# Side-chain replacements in a minibinder against a Bacillaceae thioredoxin

A phenylalanine on a surface loop is the landmark of this site on a thiol-disulfide isomerase/thioredoxin from Bacillaceae. An arginine sits beside it, and a nearby helix supplies most of the remaining surface that the 77-residue minibinder covers.

Target sequence: MELKKVTLEEAKEGIEQKRLYFLYLYGTNCSVCHALLPQVEDVLKDFPQITREKLNVHEIPEAAGAFSVFTIPVLLLYVNGKESIREARFVNIESFRSSLNRIVTLLD

Starting binder sequence: DLYEEFKKLSREELEELADIGDMISEYLYYLRDKRKREGKKGLSKRERRILRKAKEIVYLSVGAMNNDPNYIKRYNQ

The predicted pose of the binder on its target:
Amino acid sequence: MELKKVTLEEAKEGIEQKRLYFLYLYGTNCSVCHALLPQVEDVLKDFPQITREKLNVHEIPEAAGAFSVFTIPVLLLYVNGKESIREARFVNIESFRSSLNRIVTLLD
Amino acid sequence: DLYEEFKKLSREELEELADIGDMISEYLYYLRDKRKREGKKGLSKRERRILRKAKEIVYLSVGAMNNDPNYIKRYNQ
């Protein structure tokens, strides 16, 4: 299940409207971003309740400021509009999975 | 094989290799796009070979960091 590519406005709407909203911040030619994305997608398959989208900060430079992006990729989870997970660059996938499990369990 | 050799590297070594590969691939993508905007041919055969190797290093390094031996399948998608 691939992440839907969104604009900045769509990402802001997702953050405001969804209970659980995941955003993957990447760039067109970021090889680390493209290498990591399938692993992120695999983790998210176990969490169908999380809306998952991606935003290309190379196409939308304002998004880097809006989300405080200093390096890519950045993995953000918002819970009821509040940033609850932030991982960047060389992400440990099992740590990311564990963080998602903790949050989902608390909301049950 | 090469994934297993990369698994023997430290995390710091893998991060450095991934950064190097990412820098090289980003530069070659920039060159390709710049030449196309100027109405020129894209990357040469040699440059495309270097790009492929740089991306492979990134995928191997990220795969090794996260215990994902299927890096090449993901790279070819």

Binder helix 2 runs past that pair, target F90 and R89, and on to target N29. Helix 3 lies against the target helix around V32 and A35, while helix 4 reaches target P38 and D42.

Nothing here is measured at the bench: the structures are predicted, and each effect is judged from the computed interface. Every design is built on and compared with the reference, the best so far, which is initially the starting binder.

## Design 1: D to E at position 22, R to Y at position 74

Binder D22 forms a salt bridge with target R89, touches V32 and hydrogen-bonds to the S31 backbone. Binder R74 meets target P38 and pairs with D42. Replacing both is predicted to be neutral, so the reference stands. E22 keeps the salt bridge and Y74 hydrogen-bonds to target D42, which may explain the tolerance.

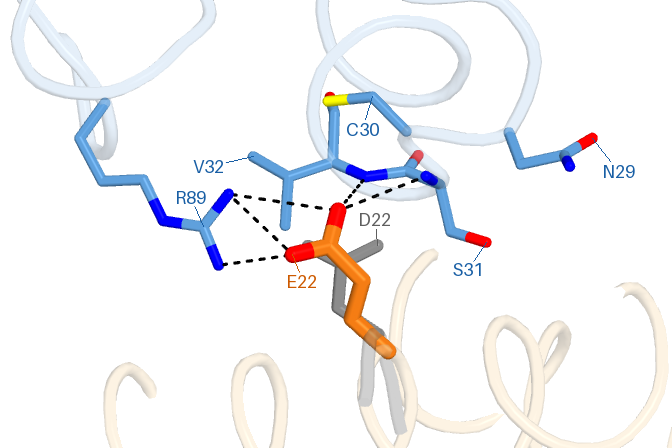
D to E at position 22, with the old side chain gray, the new one orange, and target residues including S31, V32 and R89 blue. Only one of the repeated predictions is pictured each time, with dashes for its possible hydrogen bonds; only those that persist from model to model count as bonds in the text.

## Design 2: V to F at position 62

Binder V62, on helix 3, rests against target A35 and L36. Phenylalanine is strongly disfavored by the calculation. The ring also reaches target V32 and F90, but binder Y59 loses its packing against target H34, and binder N66 its bond to the V91 backbone. The bulk probably wedges the surfaces apart.

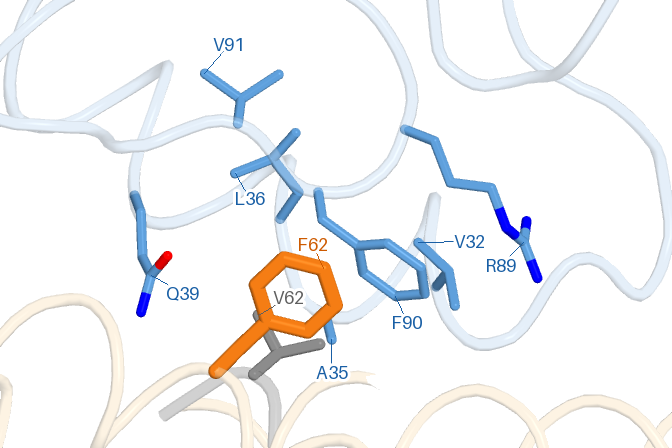
V to F at position 62, with target V32, A35, L36 and F90.

## Design 3: D to Y at position 19, D to F at position 22

Both helix 2 aspartates pair with target R89, and D19 also touches F90. The aromatic replacements are expected to reduce affinity sharply. The binder cannot be placed reliably, plausibly because the arginine loses both acidic partners.

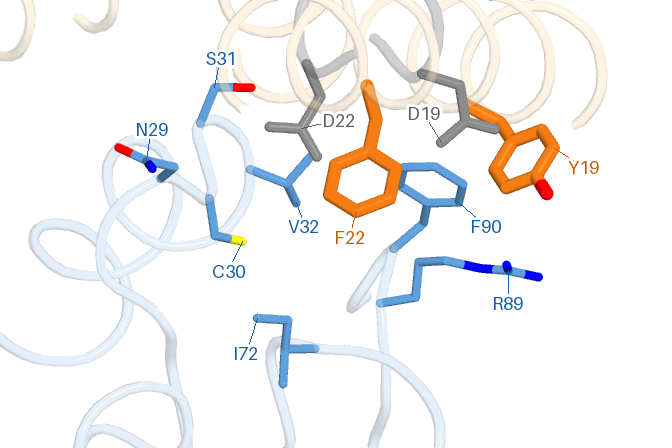
D to F at position 22 and D to Y at position 19, with target V32, R89 and F90.

## Design 4: E to W at position 15, D to L at position 19, R to K at position 32

Along helix 2, E15 and D19 contact target F90, D19 pairs with R89, and R32 grazes N29. This combination is predicted to be highly deleterious. No dependable binding geometry emerges, so the blame cannot be apportioned.

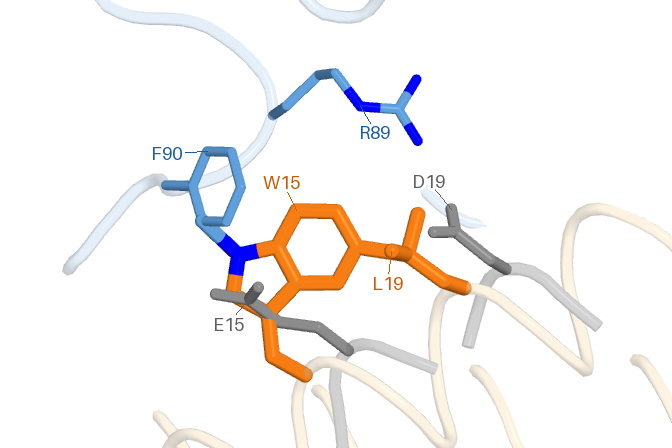
E to W at position 15 and D to L at position 19, with target R89 and F90.

## Design 5: E to D at position 15

Binder E15 lies against the target F90 ring. The calculation heavily disfavors shortening it. D15 keeps both the charge and the contact, so the contacts do not explain the loss; perhaps glutamate's extra methylene fits the ring better.

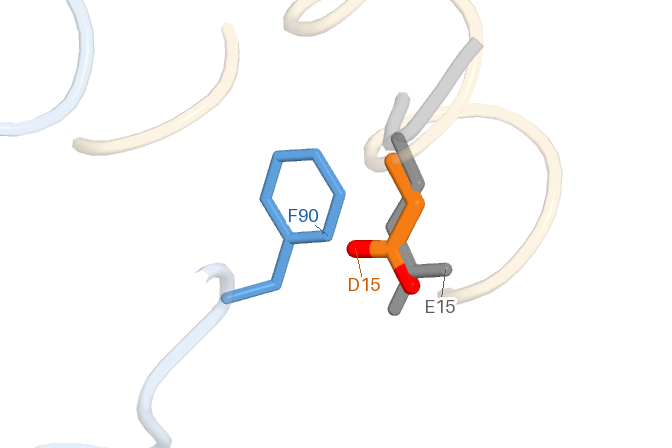
E to D at position 15, beside target F90.

## Design 6: G to T at position 63

Binder G63, on helix 3, only brushes target Q39. Threonine is predicted to be beneficial, and this design becomes the reference. T63 is just as marginal a contact, and binder Y59 lets go of target H34, so the interface offers no clear reason for the gain.

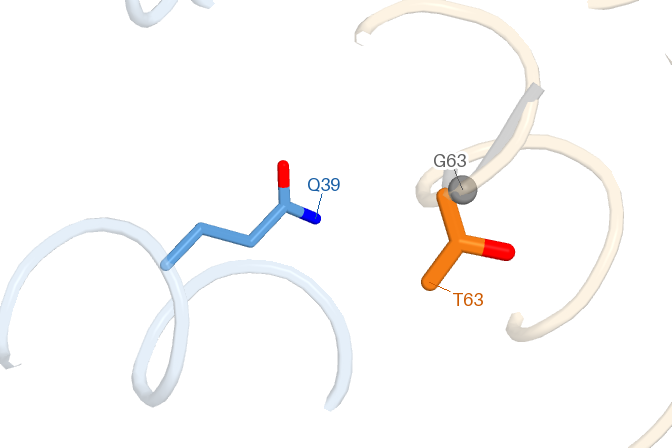
G to T at position 63, beside target Q39.

## Design 7: D to E at position 19, D to N at position 22

These binder aspartates share target R89. Replacing them is expected to reduce affinity. E19 keeps its salt bridge, whereas N22 holds target S31 and V32 but no longer pairs with R89. The missing charge is a likely cause, though binder D68 also approaches the like-charged target D42.

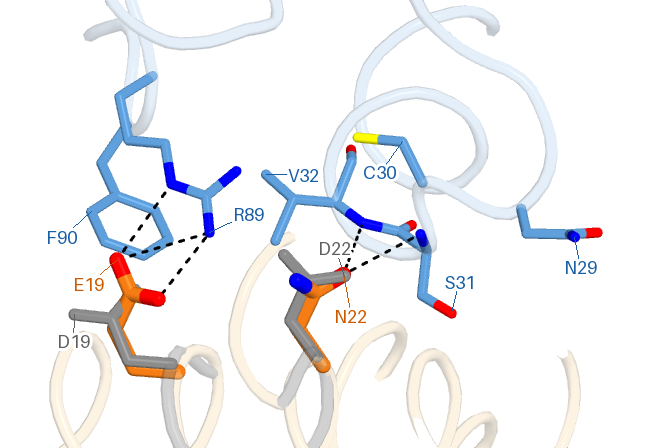
D to N at position 22 and D to E at position 19, with target S31, V32, R89 and F90.

## Design 8: D to E at position 19, Y to T at position 71, Y to F at position 75

Binder D19 engages target R89 and F90, while the helix 4 tyrosines make no lasting target contact. The computed effect is neutral. E19 retains the salt bridge without the F90 contact, T71 skims target Q39, and binder Y59 returns to H34. These small shifts may cancel.

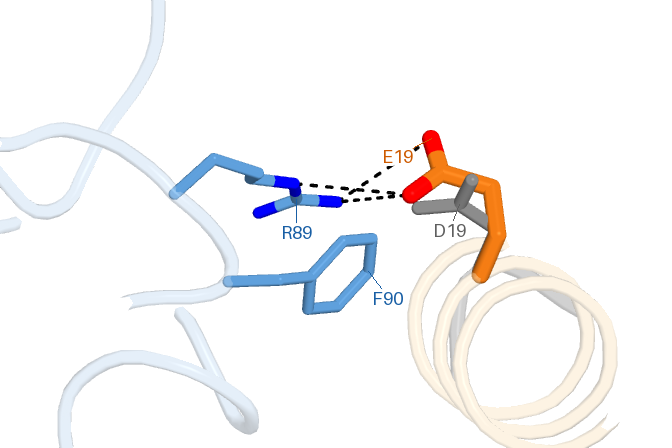
D to E at position 19, with target R89 and F90.

## Design 9: D to E at position 19

Here only binder D19, the neighbor of target R89 and F90, changes. The calculation has no clear preference. E19 preserves both contacts, and binder D68 again nears target D42. By inference, N22 is the costly replacement in design 7.

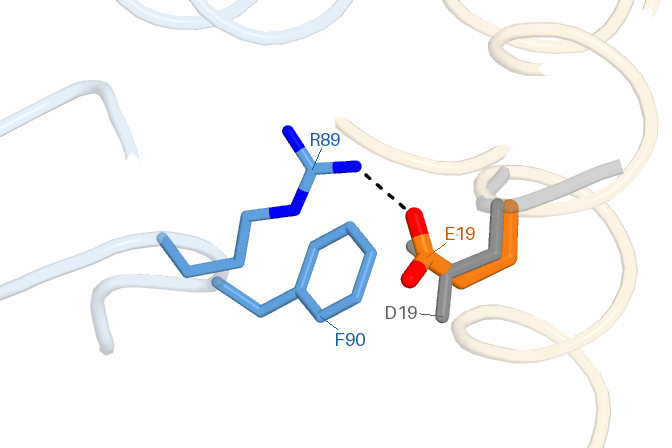
D to E at position 19, beside target R89 and F90.

## Design 10: D to G at position 19, D to N at position 22, Y to F at position 29

The binder aspartates hold target R89, and Y29, further along helix 2, leans on target N29. A large loss of affinity is predicted. F29 keeps its contact, but both salt bridges vanish and G19 hardly reaches target F90. Leaving R89 unpaired probably matters, and glycine may also loosen the helix.

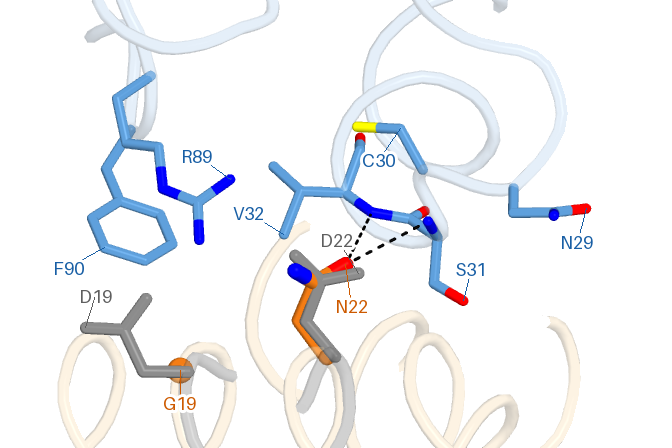
D to N at position 22 and D to G at position 19, with target S31, V32, R89 and F90.

## Design 11: Y to E at positions 29 and 71

Binder Y29 contacts target N29, whereas Y71 has no consistent target partner. The glutamates are predicted to be strongly deleterious. The contacts are essentially unchanged and give no explanation; added negative charge or lost aromatic surface could be responsible.

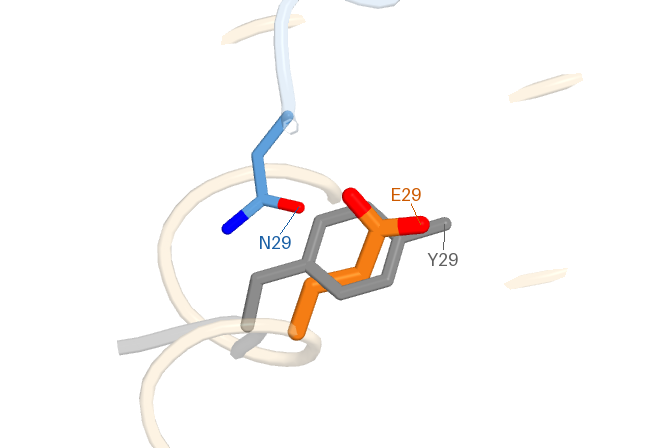
Y to E at position 29, beside target N29.

## Design 12: D to E at position 19, D to Q at position 22, Y to E at position 29

In the reference, binder D19 and D22 pair with target R89, and Y29 meets N29. The set is disfavored by the calculation. Q22 spreads across target C30, S31 and V32 but forms no salt bridge, which again suggests that charge matters here. The loss is milder than in design 11, so E29 alone may not account for that result.

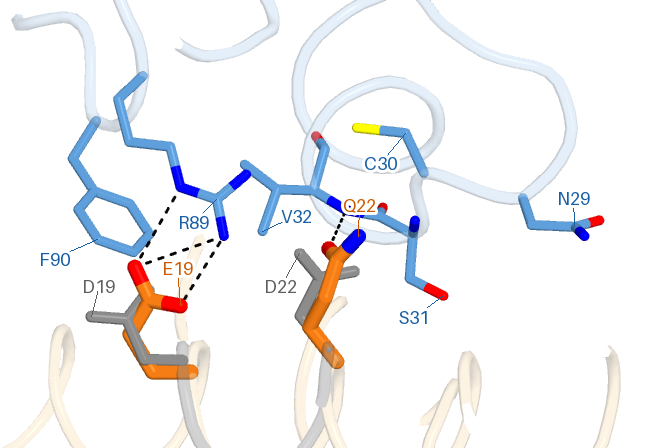
D to Q at position 22 and D to E at position 19, with target C30, S31, V32 and R89.

## Design 13: E to W at position 15

Binder E15 flanks target F90. Tryptophan is expected to reduce affinity greatly. W15 touches the ring, but binder R11 and D19 lose their contacts with F90, and binder R74 no longer rests on P38. With aspartate also disfavored, the position seems to need glutamate's particular length and shape.

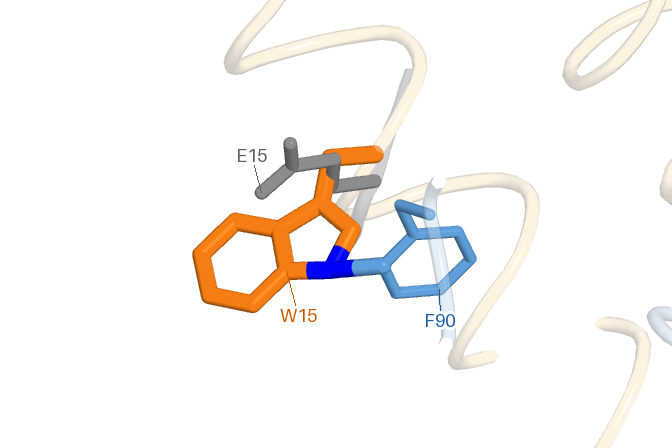
E to W at position 15, beside target F90.

## Design 14: D to N at position 22, V to F at position 62, N to S at position 66

Binder D22 pairs with target R89, and V62 sits against A35 and L36. Binder N66, on helix 3, hydrogen-bonds to target Q39 and the backbone of V91 and I93. The predicted effect is severely deleterious, and no trustworthy complex results. N22 and F62 are already suspect, so the contribution of S66 is unknown.

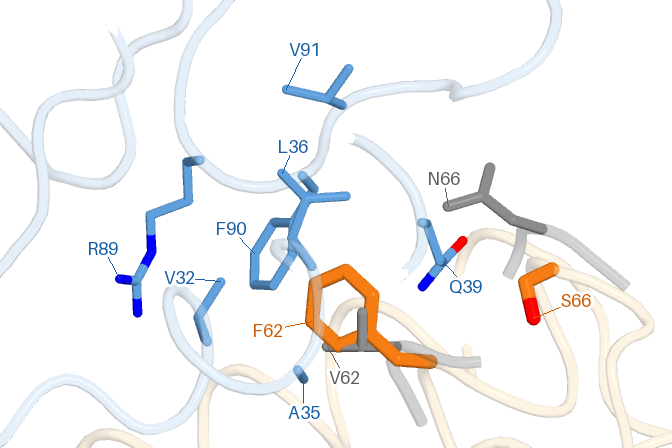
V to F at position 62 and N to S at position 66, with target A35, L36, Q39 and V91.

## Design 15: D to E at position 19, Y to F at position 75

Binder D19 contacts target R89 and F90, and Y75 has no stable hold on the target. This pair is predicted to be neutral, leaving design 6 as the reference. Each new residue behaves like its predecessor, as suits such conservative replacements.

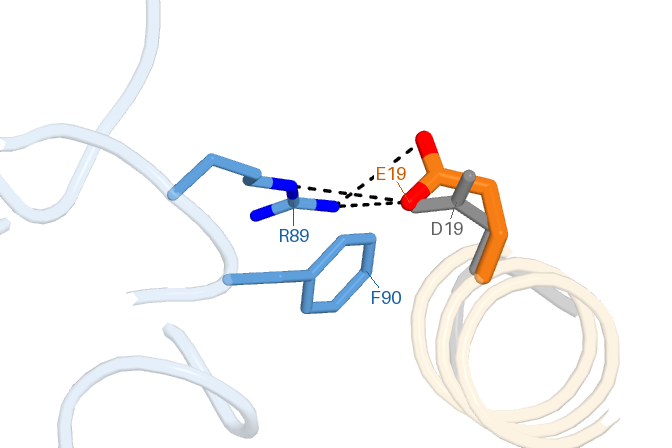
D to E at position 19, near target R89 and F90.

## Design 16: D to E at position 19, T to G at position 63, Y to T at position 71

Binder D19 meets target R89 and F90, T63 grazes Q39, and Y71 makes no persistent contact. The calculation favors this combination, which becomes the reference and restores the starting glycine. Contacts at the replaced positions stay the same, but binder Y59 regains its bond to the target H34 backbone, and the binder V62 backbone bonds to target Q39. Helix 3 may seat better. Since threonine at position 63 is favored in design 6, its value seems to depend on context.

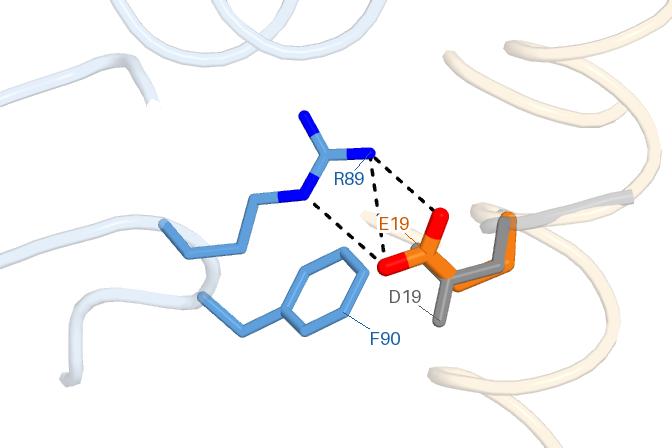
D to E at position 19, alongside target R89 and F90.

## Design 17: E to W at position 15, N to W at position 66

Binder E15 borders target F90, and N66 bonds to target Q39, V91 and I93. Affinity is expected to fall steeply, and the binder's placement is uncertain. Tryptophan is unlikely to reproduce asparagine's hydrogen bonds, but W15 alone could explain the loss.

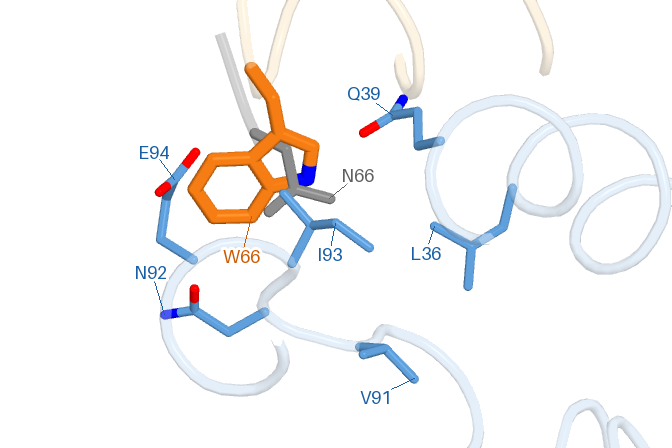
N to W at position 66, with target Q39, V91 and I93.

## Design 18: R to F at position 32, Y to F at position 75

Binder R32 only just reaches target N29, and Y75 has no regular target contact. The pair is expected to enhance affinity and is carried forward. Neither phenylalanine steadily touches the target, so the effect is probably indirect. Binder T71 now meets target A35, Y59 exchanges its hydrogen bond with H34 for packing, and D68 lies near target D42. F75 also appears in neutral designs, which hints at position 32 without isolating it.

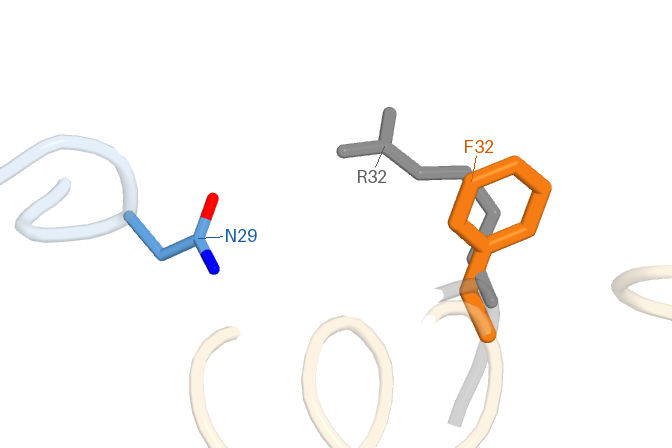
R to F at position 32, with target N29.

## The resulting binder

Design 18 is the best overall and is strongly favored over the start by the calculation. It differs from the start by E19, F32, T71 and F75.

Final sequence: DLYEEFKKLSREELEELAEIGDMISEYLYYLFDKRKREGKKGLSKRERRILRKAKEIVYLSVGAMNNDPNTIKRFNQ

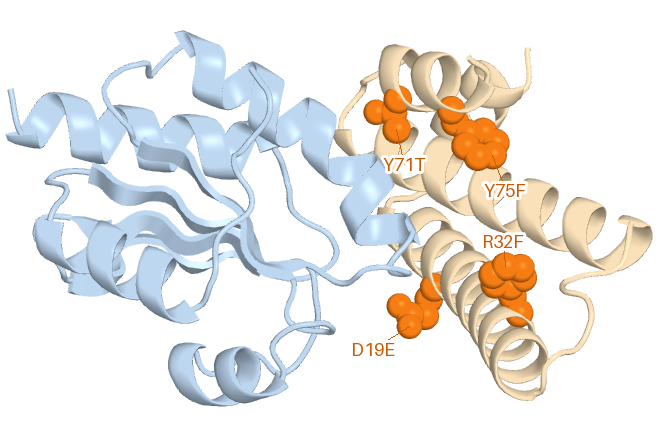
The final complex, with the target pale blue, the binder pale orange, and side chains that differ from the start as orange spheres.

## What this target wants from a binder

The predictions favor acidic side chains at binder positions 19 and 22, facing target R89. Aspartate or glutamate appears acceptable, while every design that removes either charge is disfavored. Around target F90, they favor glutamate at position 15 over both a shorter acid and a bulky aromatic, with binder R11, A18 and M65 completing that patch.

Against target A35 and L36, compact valine at position 62 is preferred to phenylalanine. Binder N66 and Y29 are sensible to retain, although neither is replaced alone. The predicted gains come from designs that alter the periphery, at positions 32, 63, 71 and 75, and leave the central chemistry intact. The calculations argue against enlarging the central side chains or trading the R89 salt bridges for extra contact.